User: The target is an integron gene cassette protein from bacteria.

Target sequence: MKIFNFKSDLFKPYLPEECQVNPNVYGFEFCHWLSRELAQRSIYTSYPEFEDWGWFLEISDGDRELWICCMGELDNDEYVWKYYIKEHKSFWGKRKWTDAEISEIESKISDVLLSSNIKVAVDED

Starting binder: GLTKKELIEEGKKIAREFLEENGASSLIDEVLEDVTQVLKQIGKSSEDKLKDFVEQFILHNYPEYFN

Co-folded model of the target and the binder:
């Protein structure tokens, strides 16, 4: 699984503190921006959703579901961000996402970030 | 205090007035949908500072229509 990371102030939190998932766990602002940028490129996601670890966007292709998982934190006065794509578990009998389909979405996200002068680093798990 | 539905409707009213006052009426439909969704997500936690939150949310996410 590829984990993408970058540093940027572009997604500085603006949600009220009590609306953040957990102390120093951010992602809404990144997800909200990303969902709009992807929509301009015909990739349609859910509105940002959250778990205890961060935020995510869901892409659904009928009964196949893919999550773009996004998380951020303030570390030594710098905002650091991570994202990765995972298949969300679906009913039995559903097709999986191919590596090519996932790579295409990863490429679009990297391109969108690069268009805002954000170059991502990739860590292989 | 306000119900969640009343909070959302008040937030939409604030958003509409803010856009009209700033010459951004072309954005009304898009922004009102976005404001509806964000207020659903954060619920009543924005109630005390609803106007400030809605205006800052719009300025942050739709900056190309403001100075």

Reply: Every structure and outcome discussed here is a computed prediction rather than a measurement.

User: The first mutant swaps F to I at binder position 57, in helix 3, where the ring rests against the target's Y14, F28 and H32. Is that affinity-enhancing, affinity-reducing or affinity-neutral?

Reply: Affinity-reducing, by prediction. No reliable bound arrangement emerges. Isoleucine is hydrophobic too, but it branches close to the backbone and may fit this aromatic patch poorly.

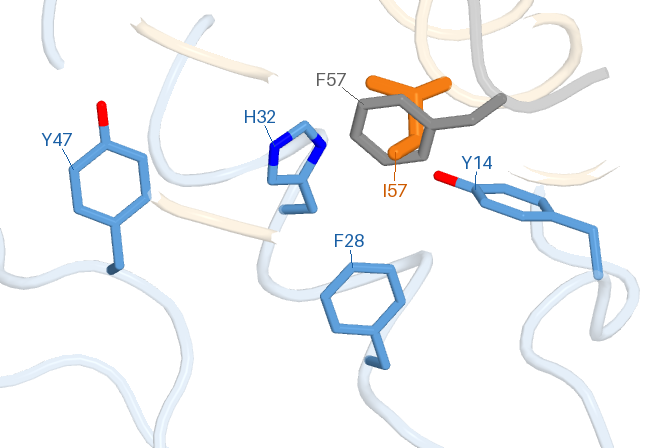
F to I at position 57 near target Y14, F28, H32 and Y47, with the old side chain gray, the new one orange and target residues blue. Each close-up shows one of several predicted models, with close polar atoms joined by dashes; only those that persist from model to model count as bonds in the text.

User: The binder's loop residue Y62 lies against target R36 and hydrogen-bonds to it. Can Y to T at position 62 out-bind the parent?

Reply: No, it is predicted to fall short. T62 keeps no steady hold on the target, and binder D34 stops resting on target H32. Threonine is probably too short to reach the arginine.

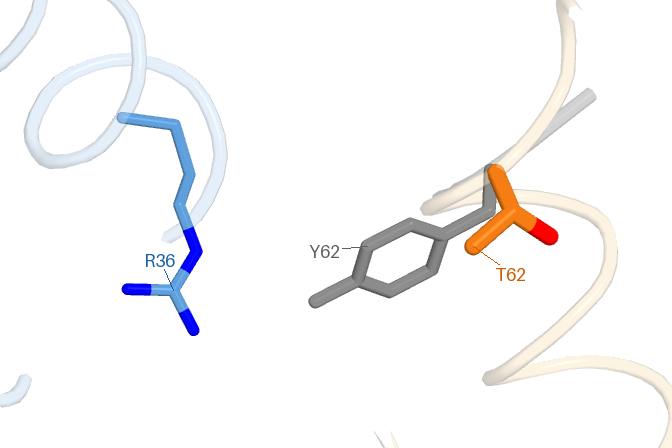
Y to T at position 62, with target R36.

User: G43, in a binder loop, makes no lasting target contact. How should G to K at position 43 rank against the parent?

Reply: Below it in predicted binding. The lysine only grazes target C19, Q20 and V21, and binder D34 no longer leans on target H32. These glancing contacts may not repay the loss of glycine's flexibility.

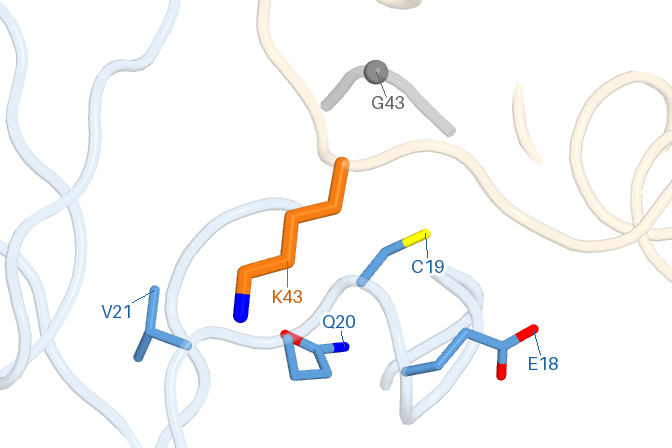
G to K at position 43 near target E18, C19, Q20 and V21, with the old binder overlaid on the new pose.

User: Take D to E at position 34, Q to W at 37 and H to D at 60. In helix 2, D34 hydrogen-bonds to target H32 and Y47 and forms a salt bridge with R36, while Q37 touches Y47. In helix 3, H60 touches target Y14. Does binding survive intact?

Reply: No, it weakens greatly in the prediction, leaving no dependable pose. Altered reach, added bulk or the new charge could each be responsible.

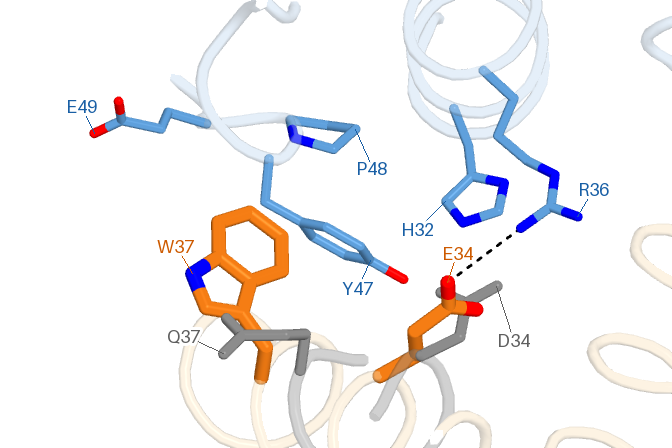
D to E at position 34 and Q to W at 37, with target H32, R36, Y47, P48 and E49.

User: Categorise Y to F at position 62, the tyrosine bonded to target R36.

Reply: Predicted to be affinity-reducing, with the placement uncertain. Phenylalanine keeps the ring without the hydroxyl, and threonine offers a hydroxyl without the reach, so the arginine seems to favor having both.

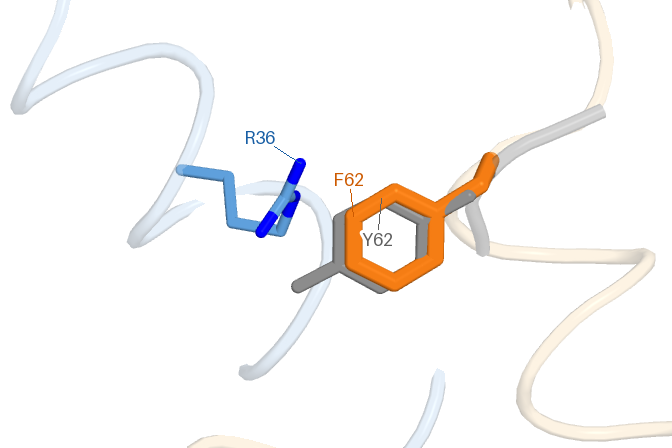
Y to F at position 62, beside target R36.

User: Can F to T at position 57, replacing the ring against target Y14, F28 and H32, out-bind the parent?

Reply: No, it is expected to fall far short, and the complex cannot be modelled reliably. Threonine branches like isoleucine but is smaller and polar, probably a still poorer match for those rings.

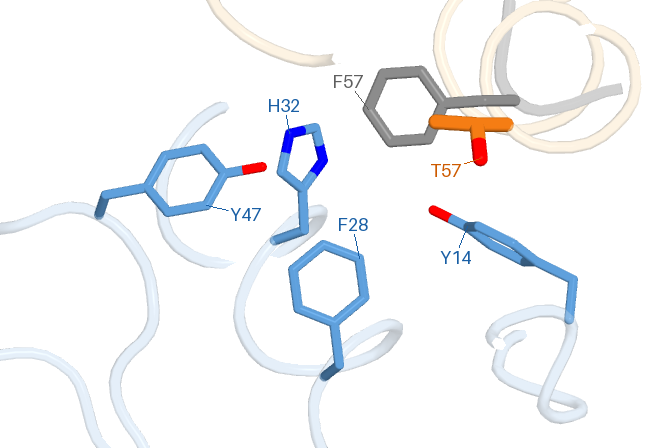
F to T at position 57, with target Y14, F28, H32 and Y47.

User: How does a mutant rank with F to R at position 53, F to Q at 57 and Y to F at 62? F53, in helix 3, covers target L15 and P16, F57 meets the aromatic patch, and Y62 holds target R36.

Reply: Far below the parent in predicted binding, with no convincing pose. The swap at 62 is already unfavorable alone. Putting polar groups on hydrophobic surfaces plausibly adds to the cost, though the shares cannot be separated.

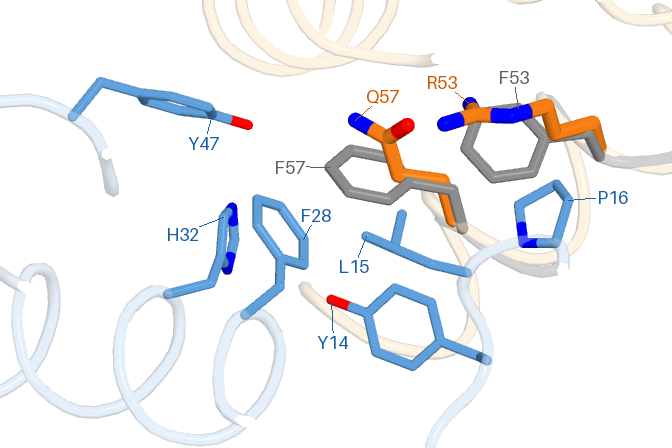
F to R at position 53 and F to Q at 57, overlaid on the parent's pose with target Y14, L15, P16, F28, H32 and Y47.

User: N61, in the binder's helix 3, hydrogen-bonds to target Y14 and H32, and through its backbone to R36. Does binding survive N to W at position 61?

Reply: No, it is predicted to weaken. Tryptophan keeps a bond to Y14 and touches target E29, H32 and W33, but the bonds to H32 and R36 disappear, and binder F57 loses contact with H32. Its bulk probably disrupts a polar network that asparagine fits.

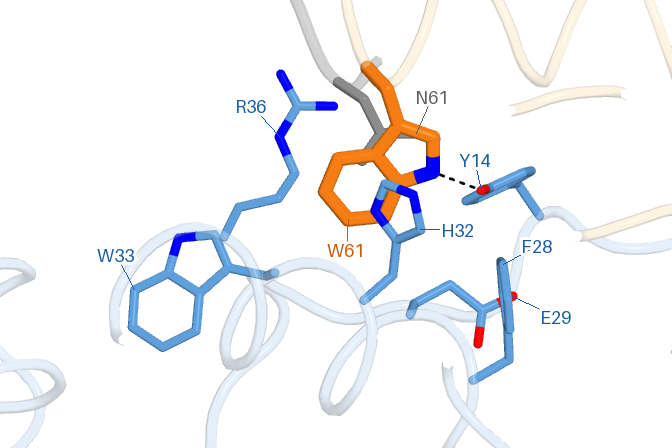
N to W at position 61, with target Y14, F28, E29, H32, W33 and R36.

User: A24, in the binder's helix 2, has no stable target contact. Categorise A to L at position 24.

Reply: Affinity-reducing, as computed. Leucine makes no stable contact either, and binder D34 stops resting on target H32. The contacts offer no clear explanation.

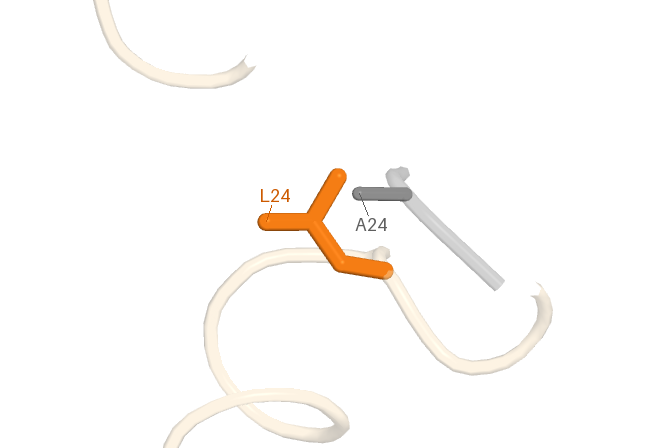
A to L at position 24, with no target residue close enough to draw.

User: Can Q to Y at position 41, I to S at 42 and S to N at 45 together out-bind the parent? Q41, in helix 2, hydrogen-bonds to the backbone of target P48. In the following loop, I42 touches target L15 and C19, and S45 brushes E18 and C19.

Reply: No, the prediction falls far short and gives no trustworthy pose. Losing isoleucine's hydrophobic surface or crowding P48 could matter, but neither is isolated.

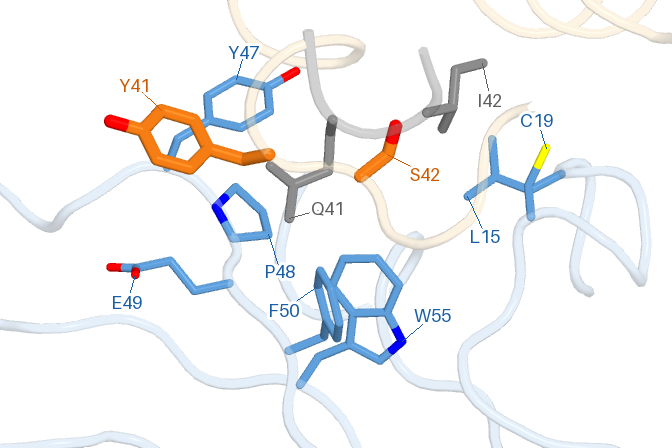
Q to Y at position 41 and I to S at 42, with target L15, C19, Y47, P48, E49, F50 and W55.

User: How should F to G at position 57 rank, given the ring's contacts with target Y14, F28 and H32?

Reply: Far below the parent in predicted binding, with the binder's position unresolved. Glycine leaves nothing to fill the patch and may also loosen the helix.

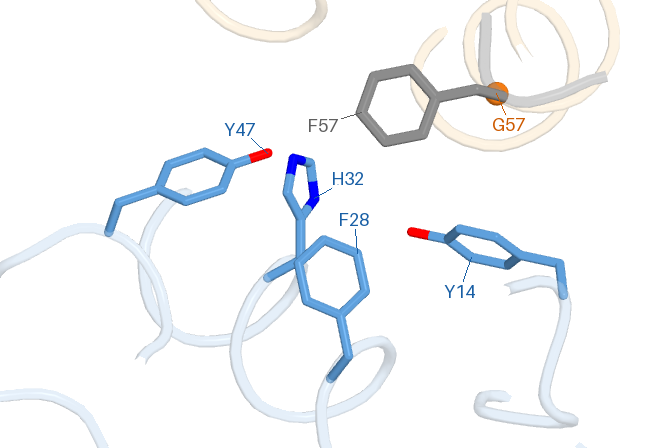
F to G at position 57, overlaid on the parent's pose with target Y14, F28, H32 and Y47.

User: Does binding survive S to K at position 45, where serine skims target E18 and C19?

Reply: Yes, predicted binding is about unchanged, and the starting design remains the parent. Lysine lies more fully against both residues, but that contact apparently adds little.

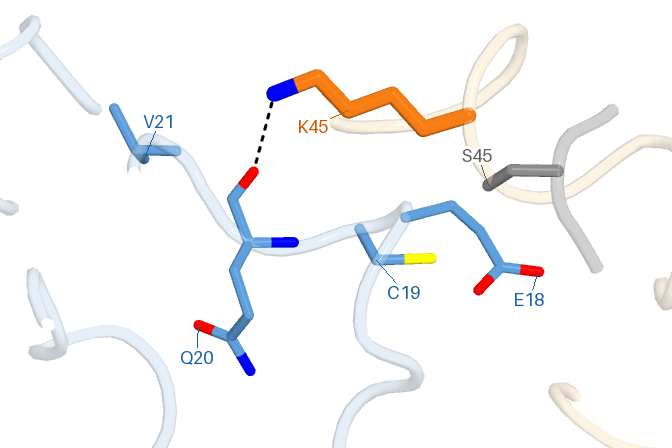
S to K at position 45, with target E18, C19, Q20 and V21.

User: Categorise G to K at position 43, S to V at 45 and F to L at 57 together. G43 has no steady contact, S45 skims target E18 and C19, and F57 meets Y14, F28 and H32.

Reply: Strongly affinity-enhancing by prediction, so this mutant becomes the parent. K43 lies against target F50, V45 against C19, and L57 keeps phenylalanine's partners. Binder S46 gains hydrogen bonds to target E18, and binder K49 reaches target P16.

No single swap can take the credit, and K43 alone is unfavorable. The loop may seat better in this combination. Leucine branches farther out than isoleucine, which may let it fill the patch without a ring.

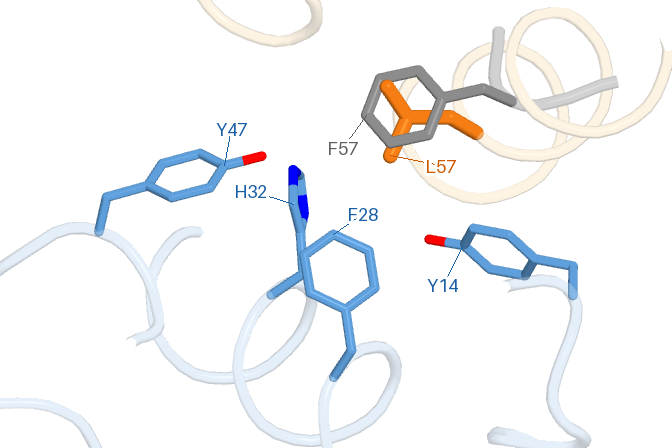
F to L at position 57, with target Y14, F28, H32 and Y47.

User: In this parent, Q56 in helix 3 touches target Y14. Can Q to L at position 56 out-bind it?

Reply: No, it is predicted to fall short. Leucine still touches Y14, and binder Q41 gains contact with target Y47, but binder F53 loses target F28. A small shift in the helix's seating may be the cost.

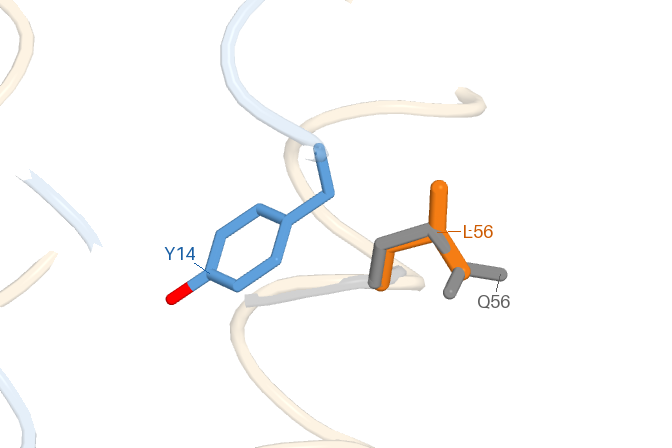
Q to L at position 56, with target Y14.

User: The parent's Q41 now rests against target E49. How should Q to S at position 41 rank?

Reply: Above the parent in predicted binding, so it is carried forward. Serine hydrogen-bonds to the backbone of target P48. Binder I42 gains target F28 and W55, and binder K43 gains C19. The shorter side chain probably lets the loop settle closer, outweighing binder D34's lost bonds to target Y47 and packing against H32.

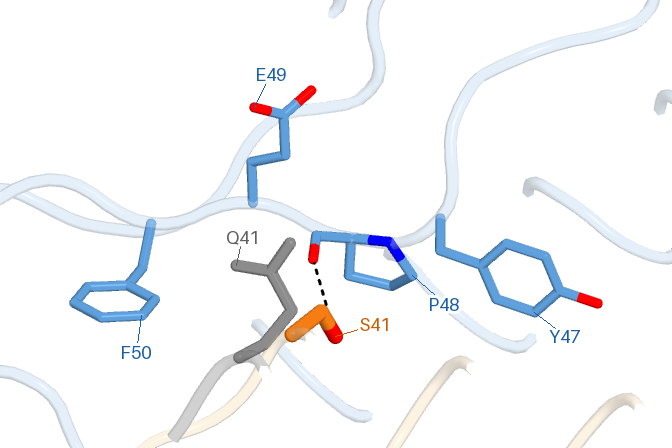
Q to S at position 41, with target Y47, P48, E49 and F50.

User: Binder F53 now nestles among target Y14, L15, P16 and F28. Does binding survive F to Y at position 53?

Reply: No, predicted binding weakens greatly. Tyrosine retains only P16. Binder V38 and I42 gain target H32 and C19 respectively, but binder L57 loses F28, K43 its bond to Q20, and E30 its salt bridge with R36. The hydroxyl probably cannot fit this hydrophobic site and displaces the ring.

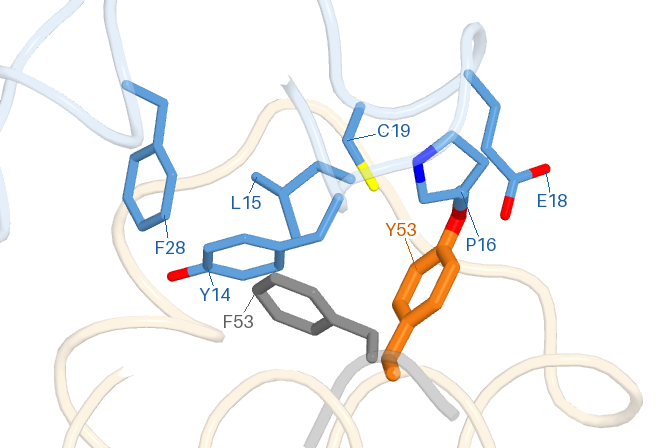
F to Y at position 53, with target Y14, L15, P16, E18, C19 and F28.

User: Which design is best overall?

Reply: The one carrying Q to S at position 41, G to K at 43, S to V at 45 and F to L at 57. It is predicted to bind far better than the start, with a confidently modelled interface.

Final binder: GLTKKELIEEGKKIAREFLEENGASSLIDEVLEDVTQVLKSIKKVSEDKLKDFVEQLILHNYPEYFN

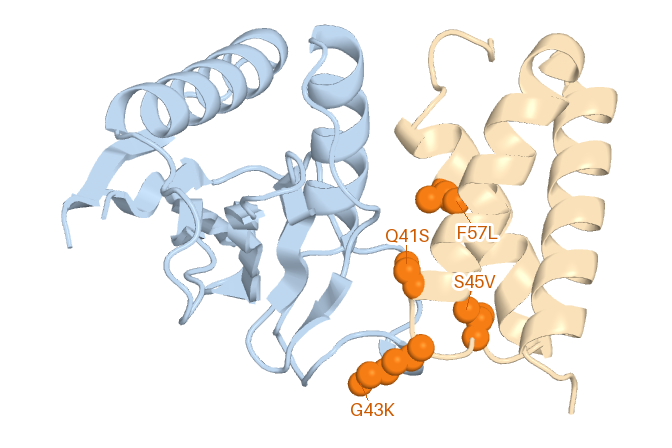
The final complex, with the target pale blue, the binder pale orange and side chains that differ from the start as orange spheres.

User: What does this target want from a binder?

Reply: The predictions favor hydrophobic side chains over the target's Y14, L15, P16 and F28: phenylalanine at binder position 53 and leucine at 57, flanked by V38 and I42. Small, polar S41 suits the backbone of target P48. K43 and V45, favored together with L57, lie against target C19, while binder S46 and K49 engage target E18. At the other end, binder D34, N61 and Y62 supply hydrogen bonds around target H32 and R36.

The predictions disfavor isoleucine, threonine or glycine at 57, an added hydroxyl at 53, leucine at 56, tryptophan's bulk at 61, and losing either the reach or the hydroxyl of tyrosine at 62.